# Nanobody substitutions against an Imm33 domain protein

The target was a bacterial immunity protein Imm33 domain-containing protein.

Target sequence: MFGFKNKKKYKIPGDKIRKLIDSNEGCIATDRITIDGCKVGFMYREVPSPSNPDSGWRFMSGDEDDDYMNNPENHSVYQVNTICNYDTEIIQFLDAPTGTAFIRDQTGKLVLDEDWESPED

Starting nanobody (VHH), numbered sequentially rather than by an antibody scheme: EVQLVESGGGLVQPGRSLTLSCAASGFTISSLSMGWYRQAPGKQRELVAAIYDDEPNYADSVKGRFTISRDNAKNSIYLQMNSLRPEDTALYYCAIIKMFEYTPSDHLFADHWGQGTQVTVSS

Backbone model:
Amino acid sequence: MFGFKNKKKYKIPGDKIRKLIDSNEGCIATDRITIDGCKVGFMYREVPSPSNPDSGWRFMSGDEDDDYMNNPENHSVYQVNTICNYDTEIIQFLDAPTGTAFIRDQTGKLVLDEDWESPED
Amino acid sequence: EVQLVESGGGLVQPGRSLTLSCAASGFTISSLSMGWYRQAPGKQRELVAAIYDDEPNYADSVKGRFTISRDNAKNSIYLQMNSLRPEDTALYYCAIIKMFEYTPSDHLFADHWGQGTQVTVSS
Repeated sequence: MFGFKNKKKYKIPGDKIRKLIDSNEGCIATDRITIDGCKVGFMYREVPSPSNPDSGWRFMSGDEDDDYMNNPENHSVYQVNTICNYDTEIIQFLDAPTGTAFIRDQTGKLVLDEDWESPED
Repeated sequence: EVQLVESGGGLVQPGRSLTLSCAASGFTISSLSMGWYRQAPGKQRELVAAIYDDEPNYADSVKGRFTISRDNAKNSIYLQMNSLRPEDTALYYCAIIKMFEYTPSDHLFADHWGQGTQVTVSS
């Protein structure tokens, strides 16, 4: 039997993931959220590549340094619903258009990051 | 600064062999799943060979002719292409391959594409 071997231990076990949104779209998130259990501290929506169509959402805790972010092992692919289980506050923003970003401010609230620019392709 | 760089392409006659290389920089590939894709003119990019969970896998069109391998010391993967045919003509790319977590899926997410290396098989 061939199959994917998951070597990471997620904070929320798969049988505890609940359906919180009606979408099965994919996203990328860092291990800070799913392994370390951090809330979403920064999220942005980019235009997804044609070869990997997904929601375009990318989620991180916001405390990742450049070395962490540059290591592909620290990023994984999830349904957006999975990340909603880690932080339900993101749900209200999921319809925002591509090119939008949100950052958690000092009060602990996700707010629009008006100065964020999507990376050029 | 994660990069994958393909090399080893060229123009060859049918029935000949080529070895493609994919060197990774900025990260270590030893625990990653990786694969070779190709795109012929006017066609969609297709998976040709992969090392997924340390197991090699091949498209039916290349089984028995192509061999994928990994050299962790050189932080590289390779594609040995034997008995080349004109239909193997394509731009060949390597990529990091991931599956959706939590959910069983045969849908692969491919990321960190290189620029590709051209293989042309013509008499």

All structures and outcomes here were computed predictions, and none was verified by experiment.

## Design 1: Y102F

In the starting nanobody, the first baseline, CDR3 residue Y102 lay against target Y10, G14, I17, Y78 and T82 and hydrogen-bonded to Y86 and the I12 backbone. The predicted affinity of the Y102F variant came out far behind the baseline. The variant could not be placed reliably on the target. Phenylalanine lacks only the hydroxyl, so that group's hydrogen bonds probably helped anchor the loop.

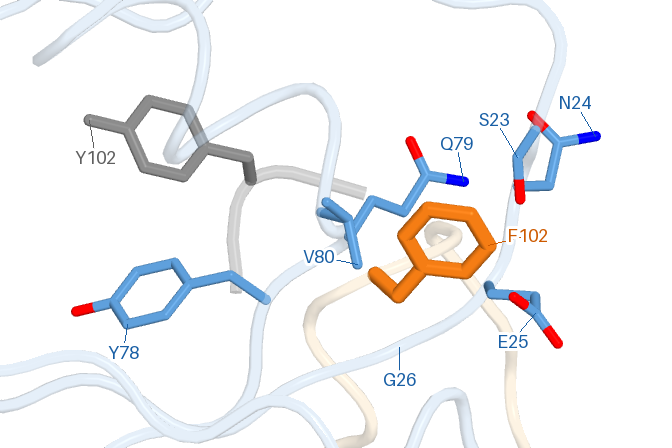
Y102F overlaid on the baseline pose, with the old side chain gray, the new one orange and target residues including G26, Y78 and Q79 blue. Dashes in these pictures mark polar contacts in a single prediction; only those that persist from model to model count as bonds in the text.

## Design 2: M99K and Y102D

In CDR3, M99 rested on target F4, while Y102 occupied the site lined by target Y10, I17 and Y78. Incorporating M99K and Y102D was predicted to reduce affinity sharply. No dependable binding mode emerged. Exchanging two packing side chains for charged ones may have been costly, but their effects could not be separated.

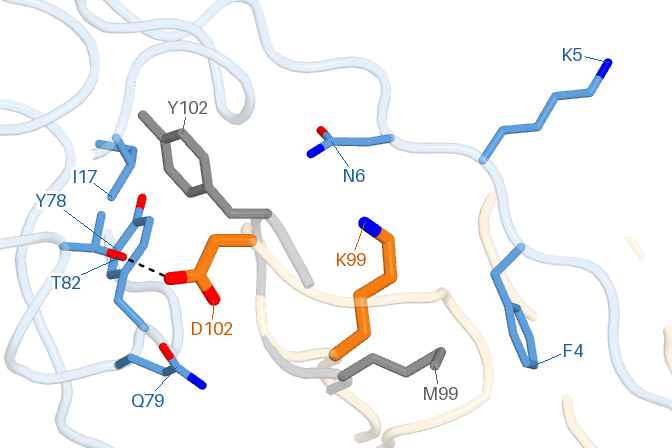
M99K and Y102D with target F4, K5, I17, Y78 and T82.

## Design 3: S31N and H107R

CDR1 residue S31 hydrogen-bonded to target E73, and CDR3 residue H107 had no consistent partner. By prediction, S31N with H107R likely favored complex formation, and this design became the baseline. N31 kept the hydrogen bond and added packing against E73, while R107 only grazed target P53. Either the closer fit or the added positive charge, facing an acidic target, could have helped.

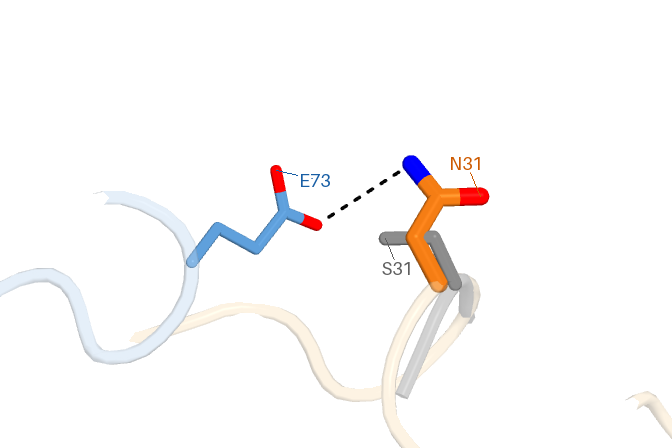
S31N beside target E73.

## Design 4: L32K and H112T

CDR1 residue L32 lay against target P72 and E73, and CDR3 residue H112 also met P72. The variant with L32K and H112T showed greatly reduced binding in the prediction. Its position on the target was uncertain. A proline ring suits nonpolar and aromatic neighbors, so adding a charge and removing a ring plausibly disrupted the cluster around P72.

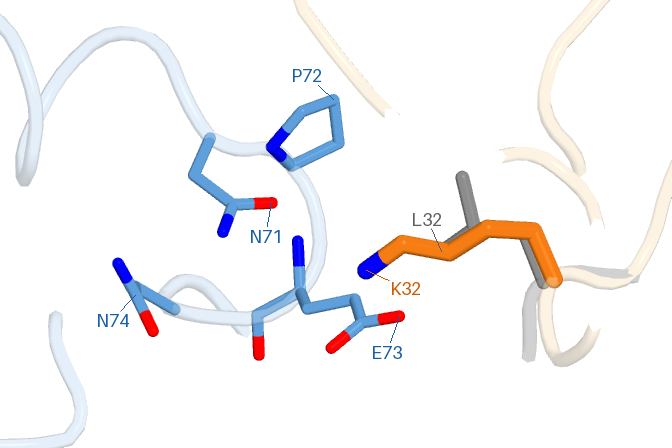
L32K superimposed on the baseline pose, near target N71, P72, E73 and N74.

## Design 5: N31S, Y52H and R107Y

Binder N31 bonded to and leaned on target E73, Y52 in CDR2 contacted target F2, and R107 brushed target P53. Relative to the baseline, N31S, Y52H and R107Y together seemed to disfavor formation of the modelled complex. S31 retained the hydrogen bond without the packing, H52 met target F4, and Y107 skimmed target N52 and P53. Binder E101 gained a hydrogen bond to target N6. Lost packing at E73 and F2 may have outweighed these additions, though no substitution could be singled out.

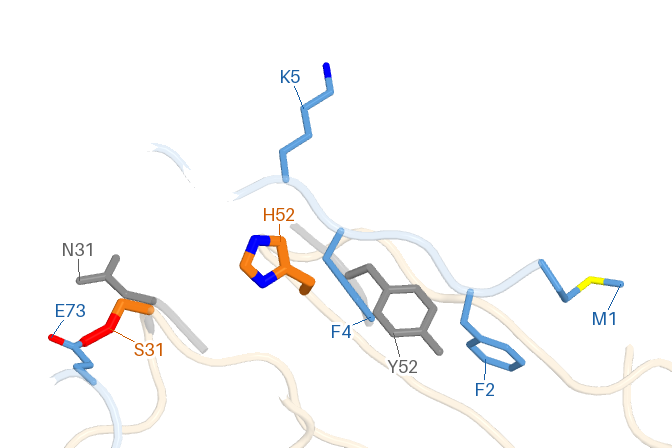
Y52H and N31S with target F2, F4 and E73.

## Design 6: E101Q

CDR3 residue E101 hydrogen-bonded to target Y10, lay along Y10, S76 and Y78, and paired backbone to backbone with V77. Set against the baseline, the computed affinity of the E101Q variant came out behind. Q101 preserved everything except the S76 contact. With so little structural change, the lost negative charge was a possible cause, given the lysine-rich stretch just before target Y10.

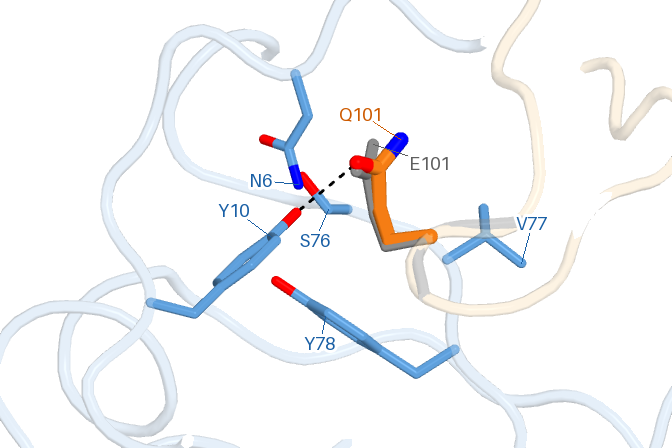
E101Q among target N6, Y10, S76, V77 and Y78.

## Design 7: F27I and I96V

F27 in CDR1 and I96 in CDR3 both pressed against target P72. Incorporating F27I and I96V was expected to cause a large drop in affinity. The prediction settled on no convincing complex. Both replacements were hydrophobic but smaller, suggesting that enclosing P72 depended on size and shape at one or both positions.

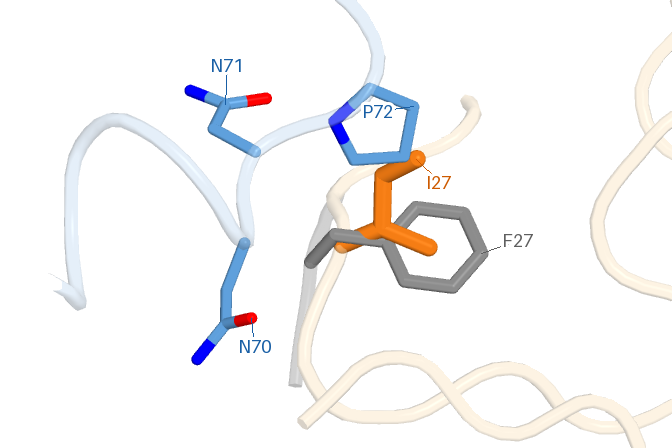
F27I laid onto the baseline pose beside target N70, N71 and P72.

## Design 8: N31K and D53E

Binder N31 touched and hydrogen-bonded to target E73, while CDR2 residue D53 contacted target F4 and formed a salt bridge with K7. N31K with D53E likely left complex formation about unaffected in the model, and neither was carried forward. K31 still touched E73 and E53 lay against K7, but the hydrogen bond, salt bridge and F4 contact were gone. These interactions may have contributed little, or looser attraction between opposite charges may have compensated.

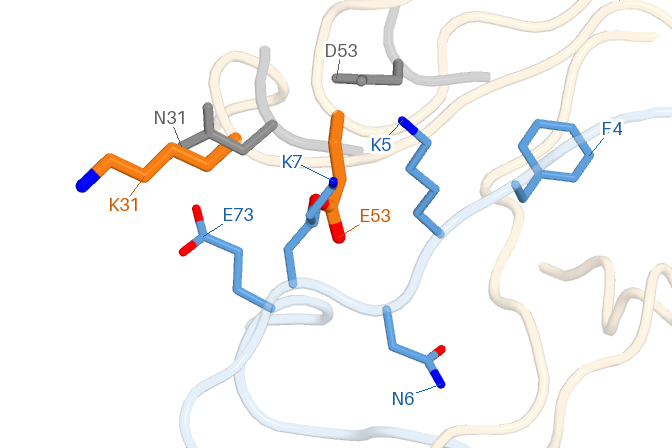
D53E and N31K with target F4, K7 and E73.

## Design 9: Y52L, E101L and T103N

Binder Y52 rested on target F2, E101 engaged target Y10 and the S76 to Y78 strand, and T103 in CDR3 just reached target Q79. The variant carrying Y52L, E101L and T103N showed much weaker predicted binding. Its contacts could not be assigned with confidence. Leucine at 101 could supply neither the charge nor the side-chain hydrogen bond, a plausible cost given E101Q, although the other substitutions may have contributed.

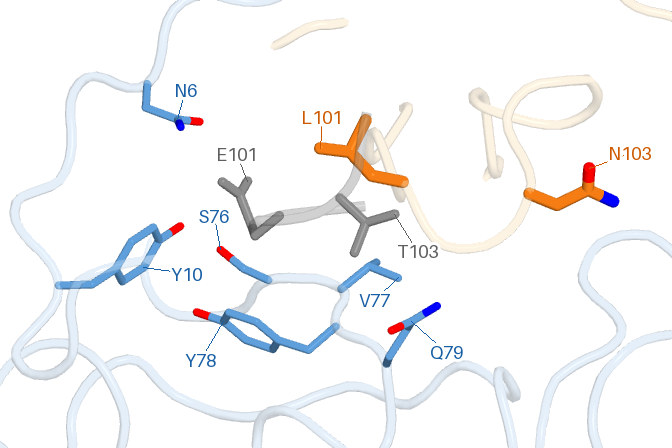
E101L and T103N overlaid on the baseline pose, with target Y10, V77, Y78 and Q79.

## Design 10: N31I and R107K

Binder N31 met target E73 through packing and a hydrogen bond, and R107 made glancing contact with target P53. Relative to the baseline, N31I with R107K seemed to strongly disfavor the predicted complex. No well-defined arrangement was found. Serine, asparagine and lysine had all been accommodated at 31, so a branched, nonpolar residue beside E73 was a reasonable suspect, but R107K was not tested separately.

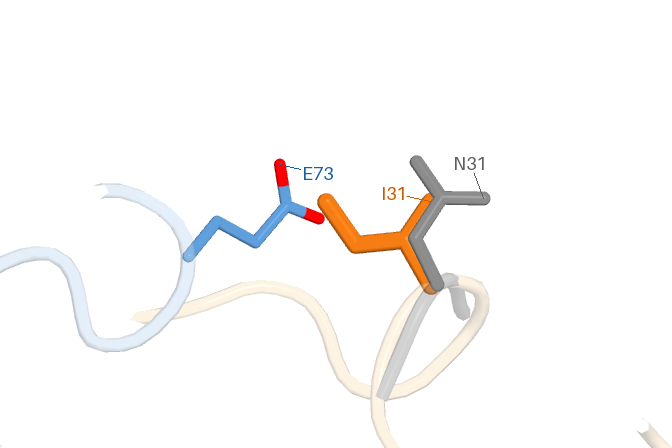
N31I superimposed on the baseline pose next to target E73.

## Design 11: D106E

CDR3 residue D106 made only marginal contact with target F2. The modelled affinity of the D106E variant came out about even with the baseline, which was retained. E106 had no persistent partner. A substitution that preserved charge at the edge of the interface probably had little to disturb.

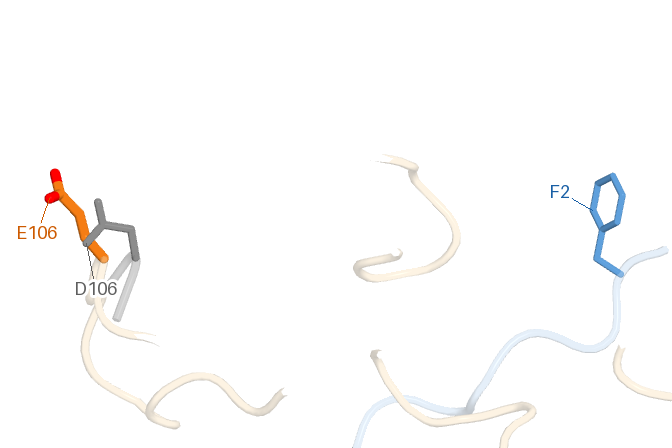
D106E near target F2.

## Design 12: F109S

CDR3 residue F109 sat against target N52 and V77. Incorporating F109S was predicted to reduce affinity severely. The nanobody no longer adopted a reliable position. Serine was presumably too small and polar to cover the surface around V77.

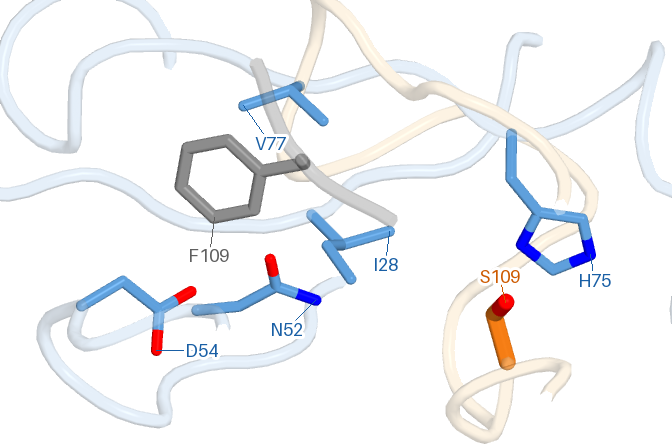
F109S laid onto the baseline pose, with target I28, N52, D54, H75 and V77.

## Design 13: Y102D

Binder Y102 filled the site formed by target Y10, G14, I17, Y78 and T82, bonding to Y86 and the I12 backbone. Y102D likely disfavored complex formation, according to the prediction. D102 contacted target Y78, Q79 and T82 and hydrogen-bonded to T82 and the Q79 backbone. These new bonds may have partly offset the loss of tyrosine's reach, an option phenylalanine lacked. The penalty was milder than in designs 1 and 2, although those had a different baseline.

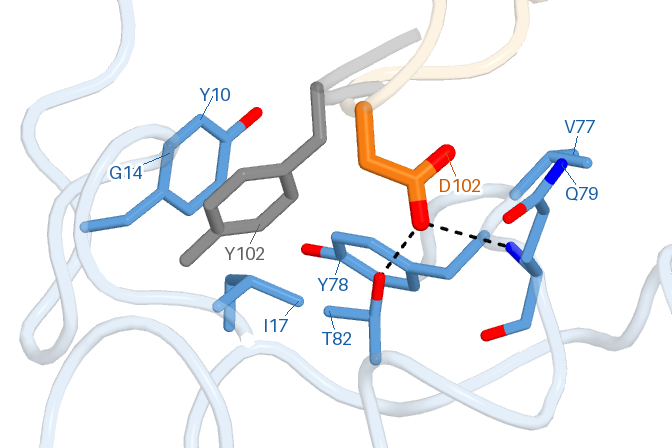
Y102D among target Y10, I17, Y78, Q79 and T82.

## Design 14: F109R

The ring of binder F109 lay between target loop residue N52 and strand residue V77. The F109R variant showed greatly reduced computed binding. No trustworthy placement resulted. Since long arginine and short serine both fared poorly, the position appeared to need a nonpolar face as well as bulk.

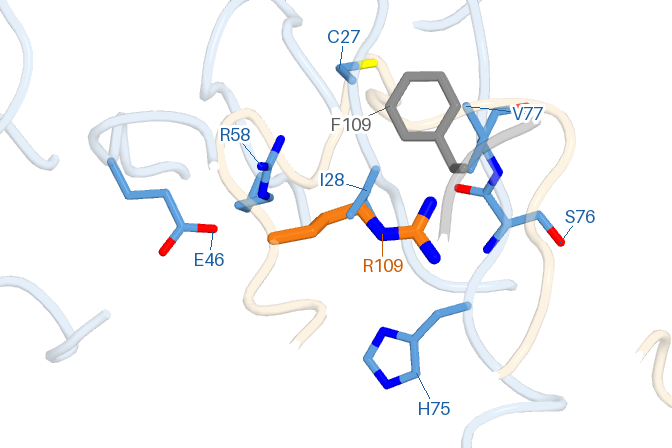
F109R overlaid on the baseline pose, with target I28, E46, R58, H75 and V77.

## Design 15: N57D and A110V

CDR2 residue N57 had no stable contact, while the backbone of CDR3 residue A110 hydrogen-bonded to target N52. Relative to the baseline, N57D with A110V seemed to heavily disfavor complex formation in the model. The binding geometry was left unresolved. Branched valine may have disturbed the backbone bond, or the new charge at 57 may have been unwelcome; the contacts did not settle which.

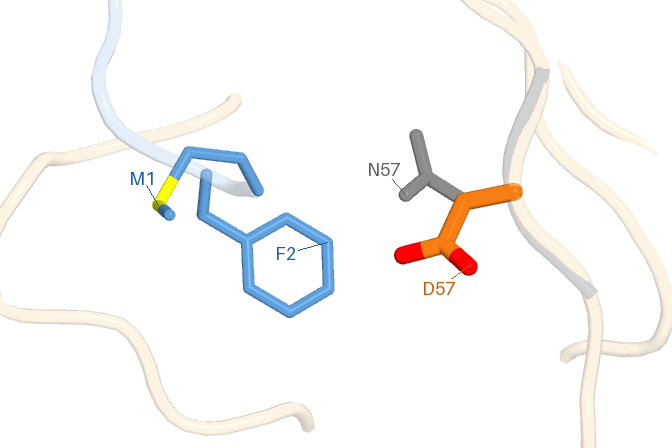
N57D superimposed on the baseline pose near target M1 and F2.

## Design 16: S33A

CDR1 residue S33 lightly touched target F4. The predicted affinity of the S33A variant came out ahead, and it became the baseline, with N31 and R107 retained. A33 made no consistent contact itself, but binder E101 gained a hydrogen bond to target N6, and binder T103 settled against target Q79. The benefit was therefore probably indirect, perhaps through better seating of CDR3 once the hydroxyl was removed.

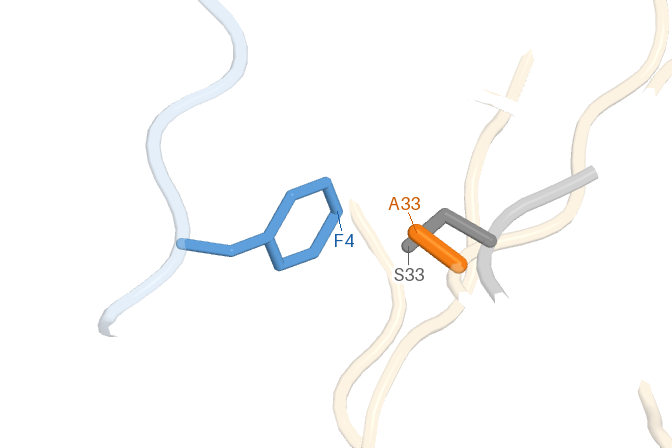
S33A beside target F4.

## Design 17: N31S, M99N and D111L

In this baseline, binder N31 leaned on target E73, M99 lay against target G3 and F4, and CDR3 residue D111 had no regular partner. Incorporating N31S, M99N and D111L was predicted to boost affinity, and all three were kept.

S31 hydrogen-bonded to E73, N99 stayed against F4 while bonding to its backbone, and L111 reached target I28 and P72. Binder L108 gained contact with target F4, as did binder F109 with target I28. Against this, binder F100 lost target Q79, and binder K98 approached the like-charged target K8. A larger hydrophobic patch and a firmer hold on the target's N-terminal segment plausibly outweighed those costs, but no single substitution could be credited.

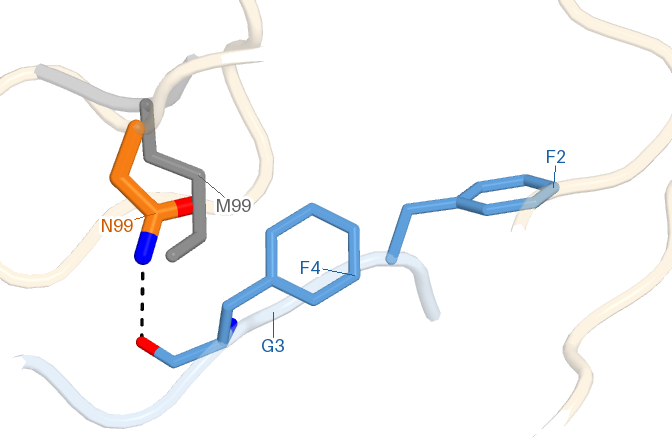
M99N with target F2, G3 and F4.

## The final sequence

Design 17 ranked highest, with predicted binding far better than that of the start. It carried S33A, M99N, H107R and D111L, position 31 having returned to serine, and its interface was modelled with confidence.

Final nanobody: EVQLVESGGGLVQPGRSLTLSCAASGFTISSLAMGWYRQAPGKQRELVAAIYDDEPNYADSVKGRFTISRDNAKNSIYLQMNSLRPEDTALYYCAIIKNFEYTPSDRLFALHWGQGTQVTVSS

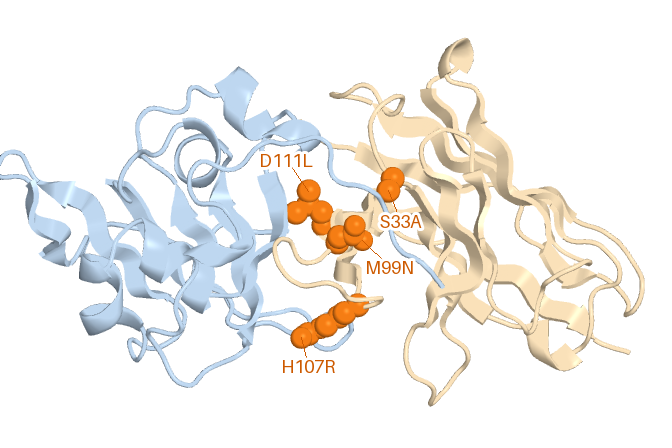
The whole final complex, with the target pale blue, the binder pale orange and side chains that differ from the start as orange spheres.

## What the target wanted from a binder

The predictions favored a CDR3 paired with the target strand at V77 and anchored by specific side chains. Tyrosine was preferred at binder 102, its ring packing among target Y10, I17 and Y78 and its hydroxyl reaching Y86 and the I12 backbone. Glutamate outperformed glutamine at binder 101, and phenylalanine far outperformed serine and arginine at 109. These preferences were the best supported because each rested on single substitutions.

Around target P72, the predictions favored a full, largely nonpolar enclosure of binder V2, F27, L32 and I96, joined in the final design by L111, with binder K98 bonding to the target backbone at P72 and H75. Target F2 and F4 offered another hydrophobic patch, covered by binder residues including A33, A50, Y52 and L108, while binder N99 held the target backbone. Apart from S33A, the evidence at both sites came from combined substitutions.

There was more latitude at binder 31, where several polar residues were accommodated beside target E73, and at 106, where either acidic residue served. The predictions argued against removing the hydroxyl at 102, the charge at 101 or the ring at 109. More tentatively, they disfavored shrinking or charging the nonpolar side chains around target P72, placing a hydrophobic residue at binder 31, and combining N57D with A110V.